Side-chain replacements in a minibinder against an HxlR family regulator

The target is an HxlR family transcriptional regulator from Actinomycetes.

Target sequence, possibly one domain of the protein: MTSHATGTRPLPPILNEEECRGFQSAIELVGRRWTGAILLSITRGARRFSEIIRAVDGLSDRLLSQRLKELEAQGLVERTIVPTTPAYSRYTLTTRGIRLMAALHPLAQWGVADNSADT

Starting binder sequence: SKKELLERLEKKIDEKHAEMKRRIKEAAAASPKPEAAQLKNIALVQIKAARDDGKEMVANAIQSGKDAEKVLEGILAPMNEMLRKYLAWFQ

Computed backbone of the complex, before any changes:
Amino acid sequence: MTSHATGTRPLPPILNEEECRGFQSAIELVGRRWTGAILLSITRGARRFSEIIRAVDGLSDRLLSQRLKELEAQGLVERTIVPTTPAYSRYTLTTRGIRLMAALHPLAQWGVADNSADT
Amino acid sequence: SKKELLERLEKKIDEKHAEMKRRIKEAAAASPKPEAAQLKNIALVQIKAARDDGKEMVANAIQSGKDAEKVLEGILAPMNEMLRKYLAWFQ
């Protein structure tokens, strides 16, 4: 539909180039094996290694350690040392991690609706 | 007594948690952001986990003979930082 004042502009694409790159980056990040489950466990209140490993069936200690280092490097998870006796590591979501998990909520709702449509 | 000390320190943690919960709920209710309800729910889970973690830390300090009141200071400061960060989400 043309405007009365100026010439016609093409319709914007569903996602512009920047949005396409952002979408691909986000999907590659959350789509890595175990990443979603680990982030979800922390979102639901797990803070210690032992709590995370218990929440994610089939995840080995070595792989969890590796994934947590990766999530830390990506700025999604923060590790702090709690100086108790004995000391332990505490894992929390960063602001970037929290915003990611909030943005994923509609995806979870889509998955619930899709599963309830069929066996 | 150790029991009385534990109860006193836990009360301080509970009071901080109650303050955080109230302020997060108020900020979420006032926020124009469409994701405010989800951010609130996530924040409430995180502060509950922080409360429970803090109670464990003071109990551990008392049992170990460490200065539990100093440990409490190390719990409350990060909780205050959590609150500041979470309230900023709703702006």

All structures and effects on binding described here are inferred by computation, and none has been measured.

1. When D53R is introduced into the starting design, our first incumbent, predicted binding is greatly weakened. Asp53, on binder helix 2, forms salt bridges with target Arg47, Arg48 and Arg90 and a hydrogen bond with target Tyr88. The mutant cannot be placed reliably on the target, probably because it brings a positive charge to a cluster of arginines. Asp53 stays.

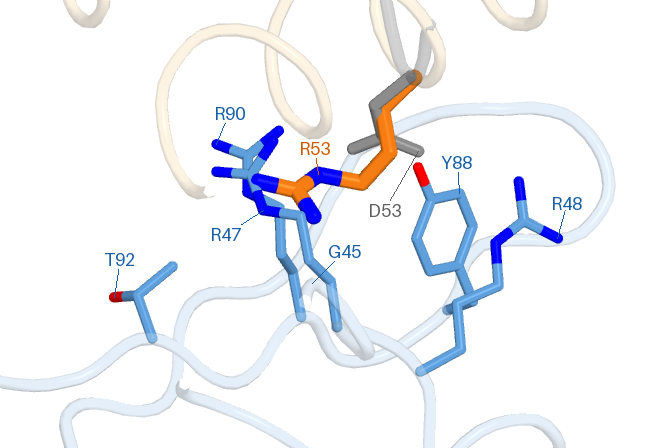
D53R overlaid on the incumbent's pose, with the old side chain gray, the new one orange, and target residues, including Arg47, Arg48, Tyr88 and Arg90, blue. Only one of the repeated predictions is pictured each time, with dashes for its possible hydrogen bonds; only those that persist from model to model count as bonds in the text.

2. If we introduce A50W, the model gives looser binding. Ala50, on binder helix 2, only grazes target Arg47. The mutant has no dependable bound structure, so we can only infer that the large indole ring is hard to accommodate here. The incumbent stands.

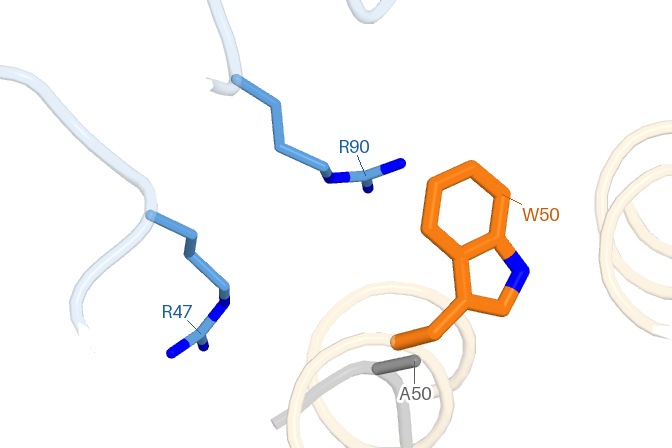
A50W beside target Arg47 and Arg90.

3. What Q38H does is reduce predicted binding. Gln38, on binder helix 2, lies against target His105 and hydrogen-bonds to it. A rigid imidazole may be a poor substitute for the flexible glutamine, although the mutant's placement is too uncertain to show this. Gln38 is retained.

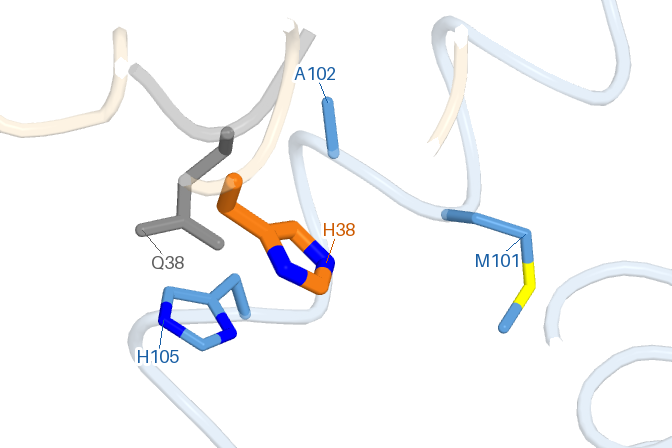
Q38H with target Met101, Ala102 and His105.

4. For N60T, computed binding is about steady. Asn60, on binder helix 2, brushes target Thr84 and Thr85, whereas threonine makes no lasting contact. Binder Ala49 also ceases to rest on target Gly45. These contacts appear to count for little in this design, and the incumbent is kept.

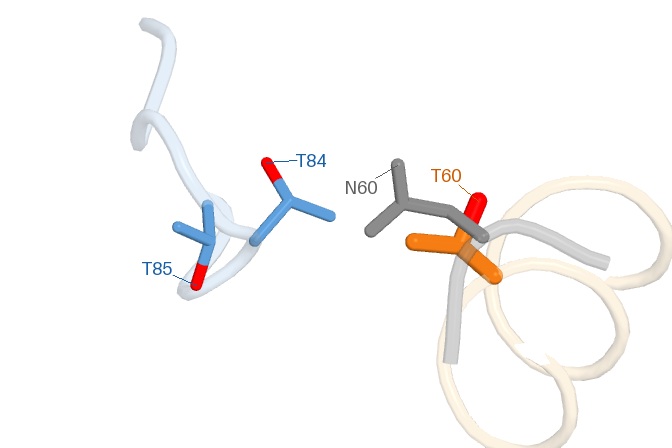
N60T near target Thr84 and Thr85.

5. Our calculations indicate that D53E strongly favors complex formation. Binder Glu53 keeps the salt bridges to target Arg47 and Arg90 and the hydrogen bond to Tyr88. It gives up the bridge to target Arg48 but now packs against Tyr88 and Arg90. The extra methylene group plausibly lets the side chain fit more closely while presenting the same negative charge. This mutant becomes the incumbent.

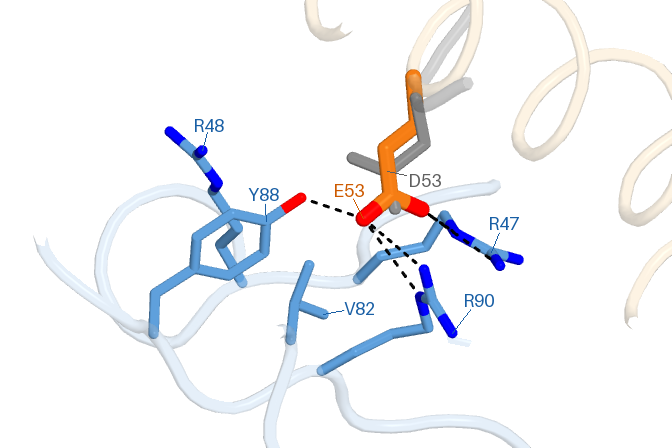
D53E among target Arg47, Arg48, Val82, Tyr88 and Arg90.

6. With A50D, predicted binding suffers. Where binder Ala50 scarcely reaches target Arg47, aspartate forms a salt bridge, and the backbone of binder Gln46 gains a hydrogen bond to the same arginine. Binder Ala49, however, loses contact with target Gly45. The contacts alone do not explain the decline; perhaps the new ion pair fails to repay the cost of stripping water from the carboxylate. Ala50 stays.

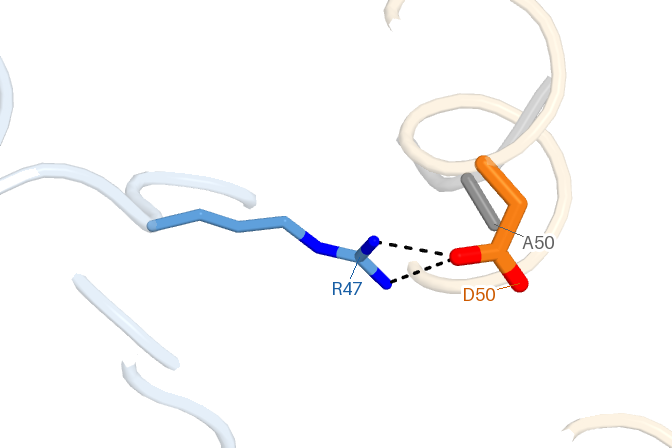
A50D next to target Arg47.

7. When A49K is introduced into the incumbent, modelled binding is much weaker. Like the alanine it replaces on binder helix 2, lysine lies against target Gly45 and Arg47, and its backbone also hydrogen-bonds to Arg47. Binder Glu53 loses its packing against target Tyr88. These changes seem small for so large a penalty, which may also reflect repulsion between the lysine and Arg47. The replacement is dropped.

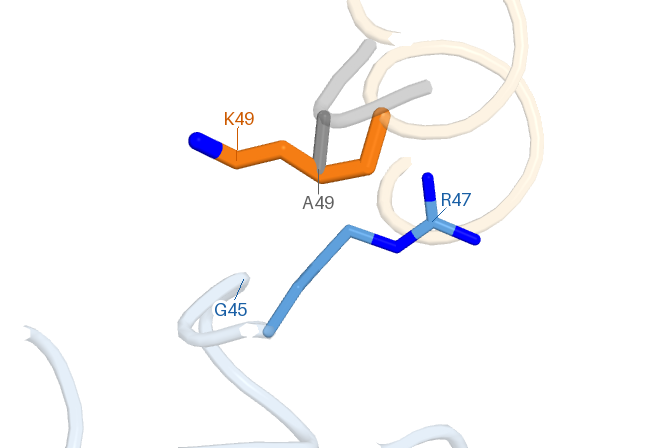
A49K with target Gly45 and Arg47.

8. If we introduce E56K, predicted binding holds roughly steady. Glu56, on binder helix 2, forms a salt bridge with target Arg48, while lysine finds no stable partner. Meanwhile binder Asn60 gains packing against target Thr84 and a hydrogen bond to the backbone of Thr85. Either these gains offset the loss or the bridge contributes little. The incumbent is unchanged.

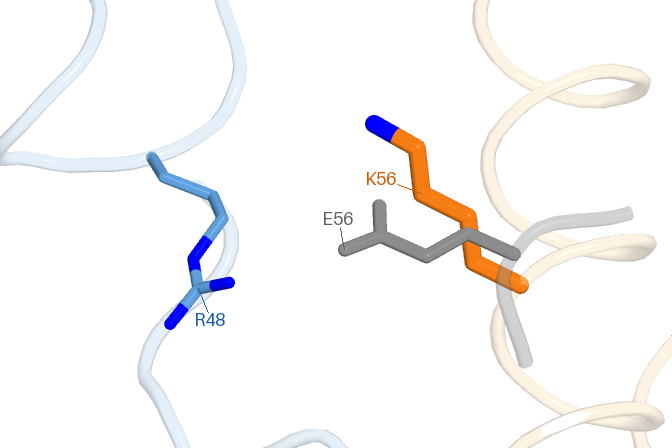
E56K beside target Arg48.

9. What E53Q does is sharply reduce computed binding. Glutamine is close to binder Glu53 in size and can still form hydrogen bonds, but it cannot form salt bridges with target Arg47 and Arg90, and the mutant finds no well-defined position on the target. Because shape changes so little, the comparison points to the negative charge as the important property. Glu53 is retained.

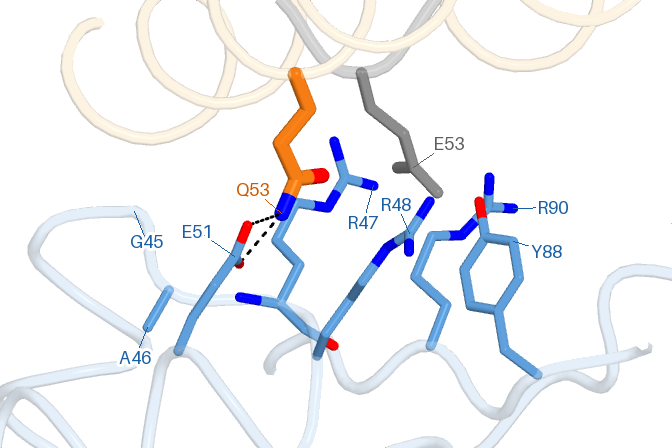
E53Q with surrounding target residues, including Arg47, Arg48, Tyr88 and Arg90.

10. For E53L, predicted binding is far lower. Leucine could in principle pack against target Tyr88 and Arg90 as binder Glu53 does, but it offers neither a charge nor a hydrogen-bonding group. No reliable complex emerges, suggesting that nonpolar surface alone is insufficient here. The incumbent stands.

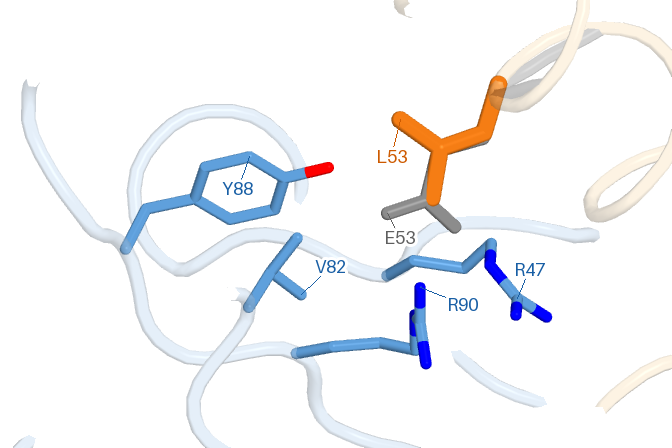
E53L superimposed on the incumbent's pose, with target Arg47, Val82, Tyr88 and Arg90.

11. Our calculations indicate that Q46V strongly disfavors complex formation. Gln46, on binder helix 2, hydrogen-bonds to the backbone of target Ile42 and Thr43. The short, nonpolar side chain of valine cannot do so, and the mutant's binding mode is uncertain. Those bonds probably help to locate the helix on the target, so Gln46 looks like an anchor. It stays.

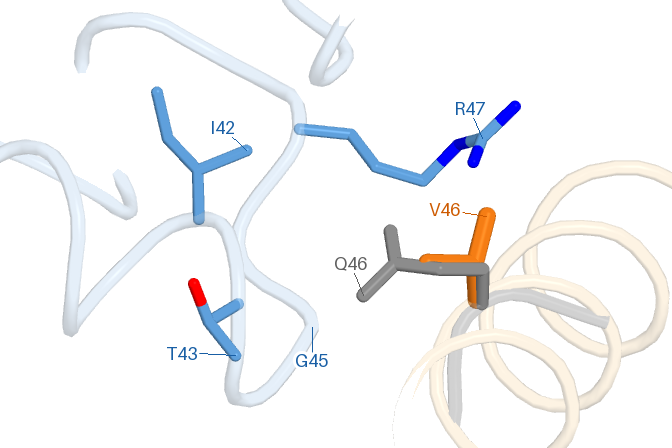
Q46V overlaid on the incumbent's pose, with target Ile42, Thr43, Gly45 and Arg47.

12. With S64H, predicted binding improves. Ser64, at the end of binder helix 2, has no persistent contact with the target, whereas histidine reaches Thr85 in a target loop. Binder Asn60 also packs against target Thr84 and hydrogen-bonds to the Thr85 backbone, and binder Glu53 gains packing against target Arg47. The larger side chain seems to extend the interface and settle its neighbors. The incumbent is now D53E+S64H.

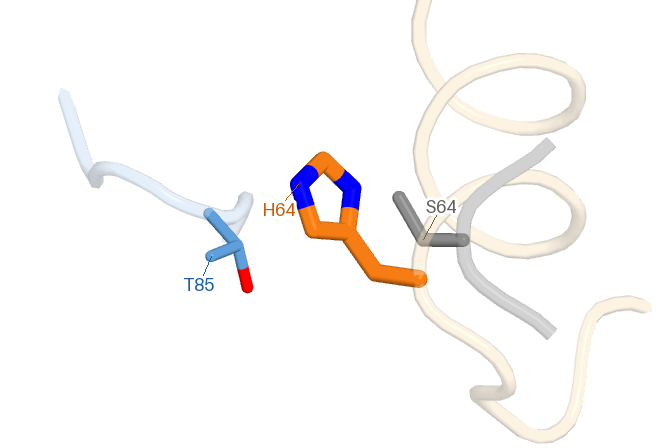
S64H next to target Thr85.

13. When A50Y is introduced into the incumbent, modelled binding is weakened. Tyrosine leans on target Arg47, which binder Ala50 only skims. However, binder Glu53 loses its own packing against that arginine, and binder Gln46 loses its hydrogen bond to the backbone of target Ile42. Taken with the tryptophan and aspartate mutants, this suggests that side chains larger than alanine disturb the surrounding fit. Ala50 is kept.

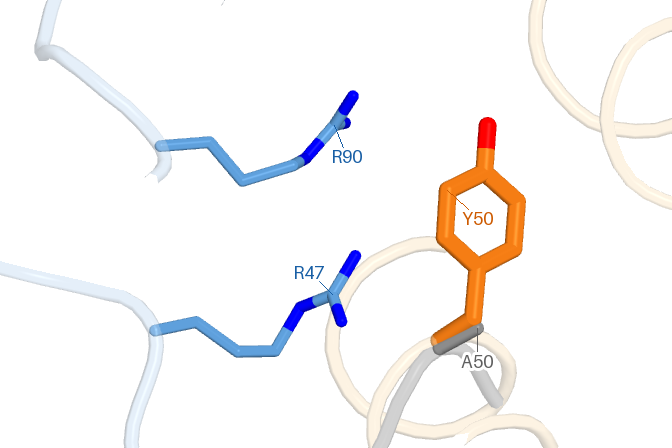
A50Y with target Arg47 and Arg90.

14. If we introduce W89L, the prediction is tighter binding. In the incumbent, Trp89 on binder helix 3 packs against target Thr95 and Ile98 and hydrogen-bonds to Thr95. Leucine gives up the hydrogen bond but keeps the packing and extends it to target Arg99. A compact aliphatic side chain apparently fits this target helix better than a broad ring. The incumbent becomes D53E+S64H+W89L.

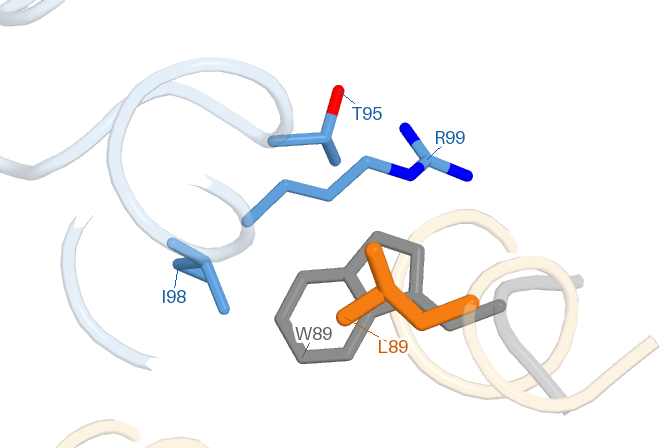
W89L beside target Thr95, Ile98 and Arg99.

15. What L89Y does is reduce predicted binding. At binder position 89, tyrosine behaves much like tryptophan: it hydrogen-bonds to target Thr95 and lies against Thr95 and Ile98, but lacks leucine's contact with Arg99. Binder Gln38 also gains a hydrogen bond to target His105. Both aromatic residues rank below leucine, so shape seems to matter more here than hydrogen bonding. Leu89 stays.

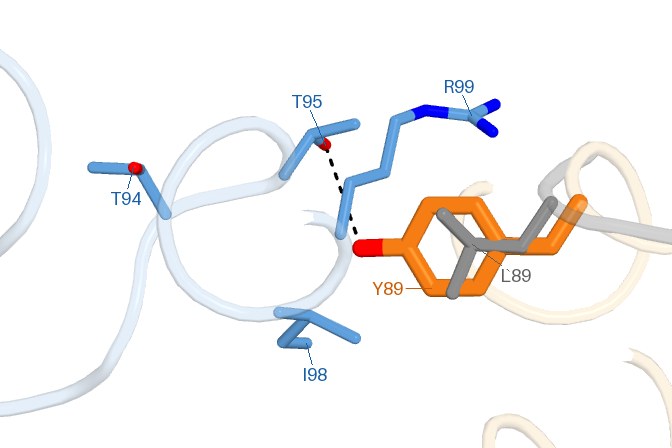
L89Y with target Thr94, Thr95, Ile98 and Arg99.

16. For Y86A, computed binding is essentially steady. Tyr86, on binder helix 3, rests against target Ile98, and alanine does not maintain the contact. The ring may be dispensable because binder Ile42 and Leu89 also cover Ile98. With no clear gain, the incumbent keeps Tyr86.

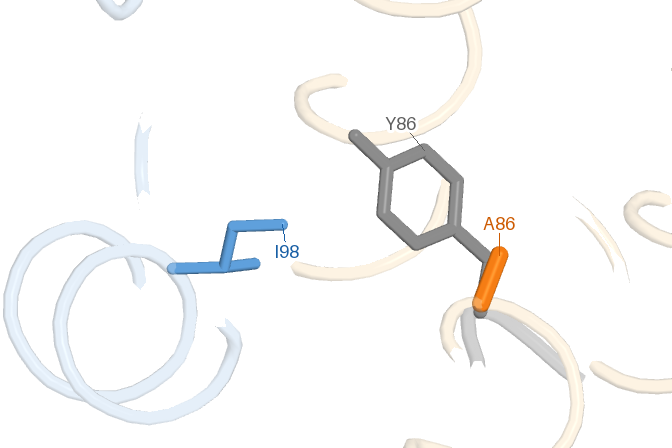
Y86A near target Ile98.

17. Our calculations indicate that I42S disfavors complex formation. Binder Ile42, on helix 2, sits in a largely nonpolar patch formed by target Thr43, Ile98, Met101 and Ala102. Serine makes only glancing contact with Thr43. In addition, binder Gln38 and Leu89 lose their packing against target Ala102 and Thr95, respectively. A small polar side chain presumably leaves the patch unfilled, and the replacement is dropped.

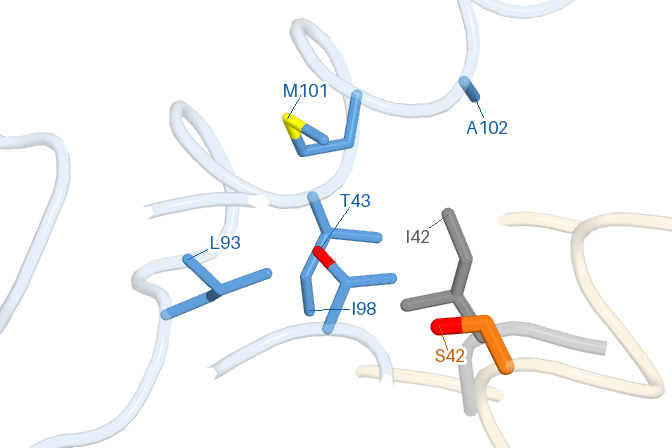
I42S among target Thr43, Leu93, Ile98, Met101 and Ala102.

18. With E53W, predicted binding suffers badly. Tryptophan packs against target Val82 and Arg90 but lacks the salt bridges and hydrogen bond of binder Glu53. The interface also rearranges: binder Gln46 and Asn60 lose their hydrogen bonds to the backbone of target Ile42 and Thr85, and binder Met57 shifts from target Thr84 to Pro83. New contacts from binder Glu56 to target Tyr88 and from binder Tyr86 to target Thr95 evidently do not compensate. Glu53 remains.

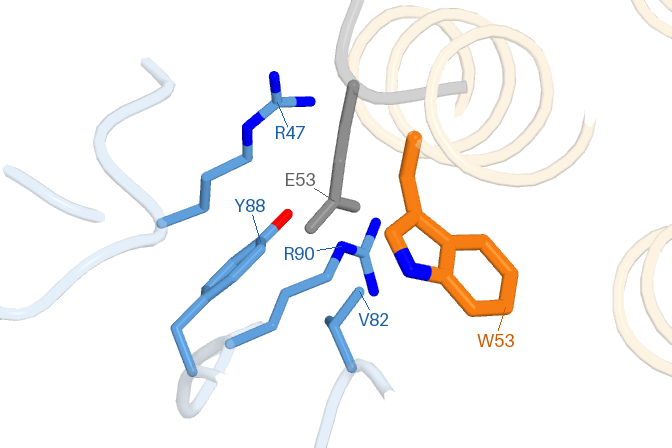
E53W with target Arg47, Val82, Tyr88 and Arg90.

The best design in the series is D53E+S64H+W89L. It is predicted to bind far better than the starting design, and its interface is modelled with confidence.

Final binder sequence: SKKELLERLEKKIDEKHAEMKRRIKEAAAASPKPEAAQLKNIALVQIKAARDEGKEMVANAIQHGKDAEKVLEGILAPMNEMLRKYLALFQ

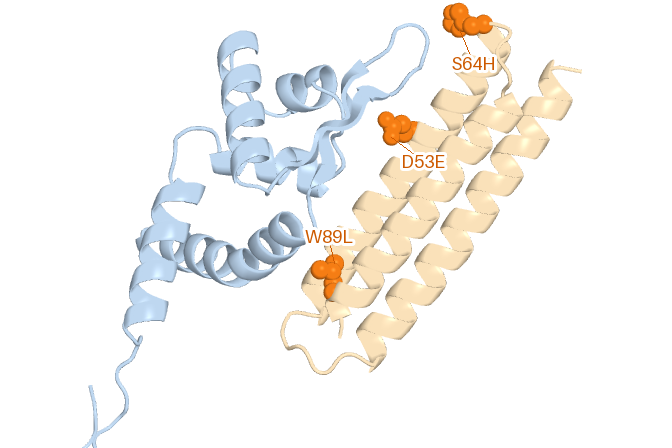
The final complex, with the target pale blue, the binder pale orange, and the side chains of D53E+S64H+W89L as orange spheres.

The predictions favor, above all, a negative charge at binder position 53, facing target Arg47, Tyr88 and Arg90. Glutamate does much better than aspartate, while the neutral and positive replacements tried all fare very poorly. Along the same binder helix, the predictions favor glutamine at 46 to hydrogen-bond to the target backbone, a substantial hydrophobic side chain such as isoleucine at 42 to fill the patch around target Ile98, and glutamine over histidine at 38. Histidine at binder position 64 extends the interface to target Thr85, and leucine at binder position 89 suits the surface formed by target Thr95, Ile98 and Arg99.

The calculations argue against lysine at binder position 49 and against bulky or acidic residues at 50; alanine is preferred at both, close to target Arg47. They also disfavor aromatic rings at binder position 89, whereas positions 56, 60 and 86 each tolerate the replacement tested. An added salt bridge or hydrogen bond does not by itself ensure better predicted binding, so each should be weighed against the packing it displaces.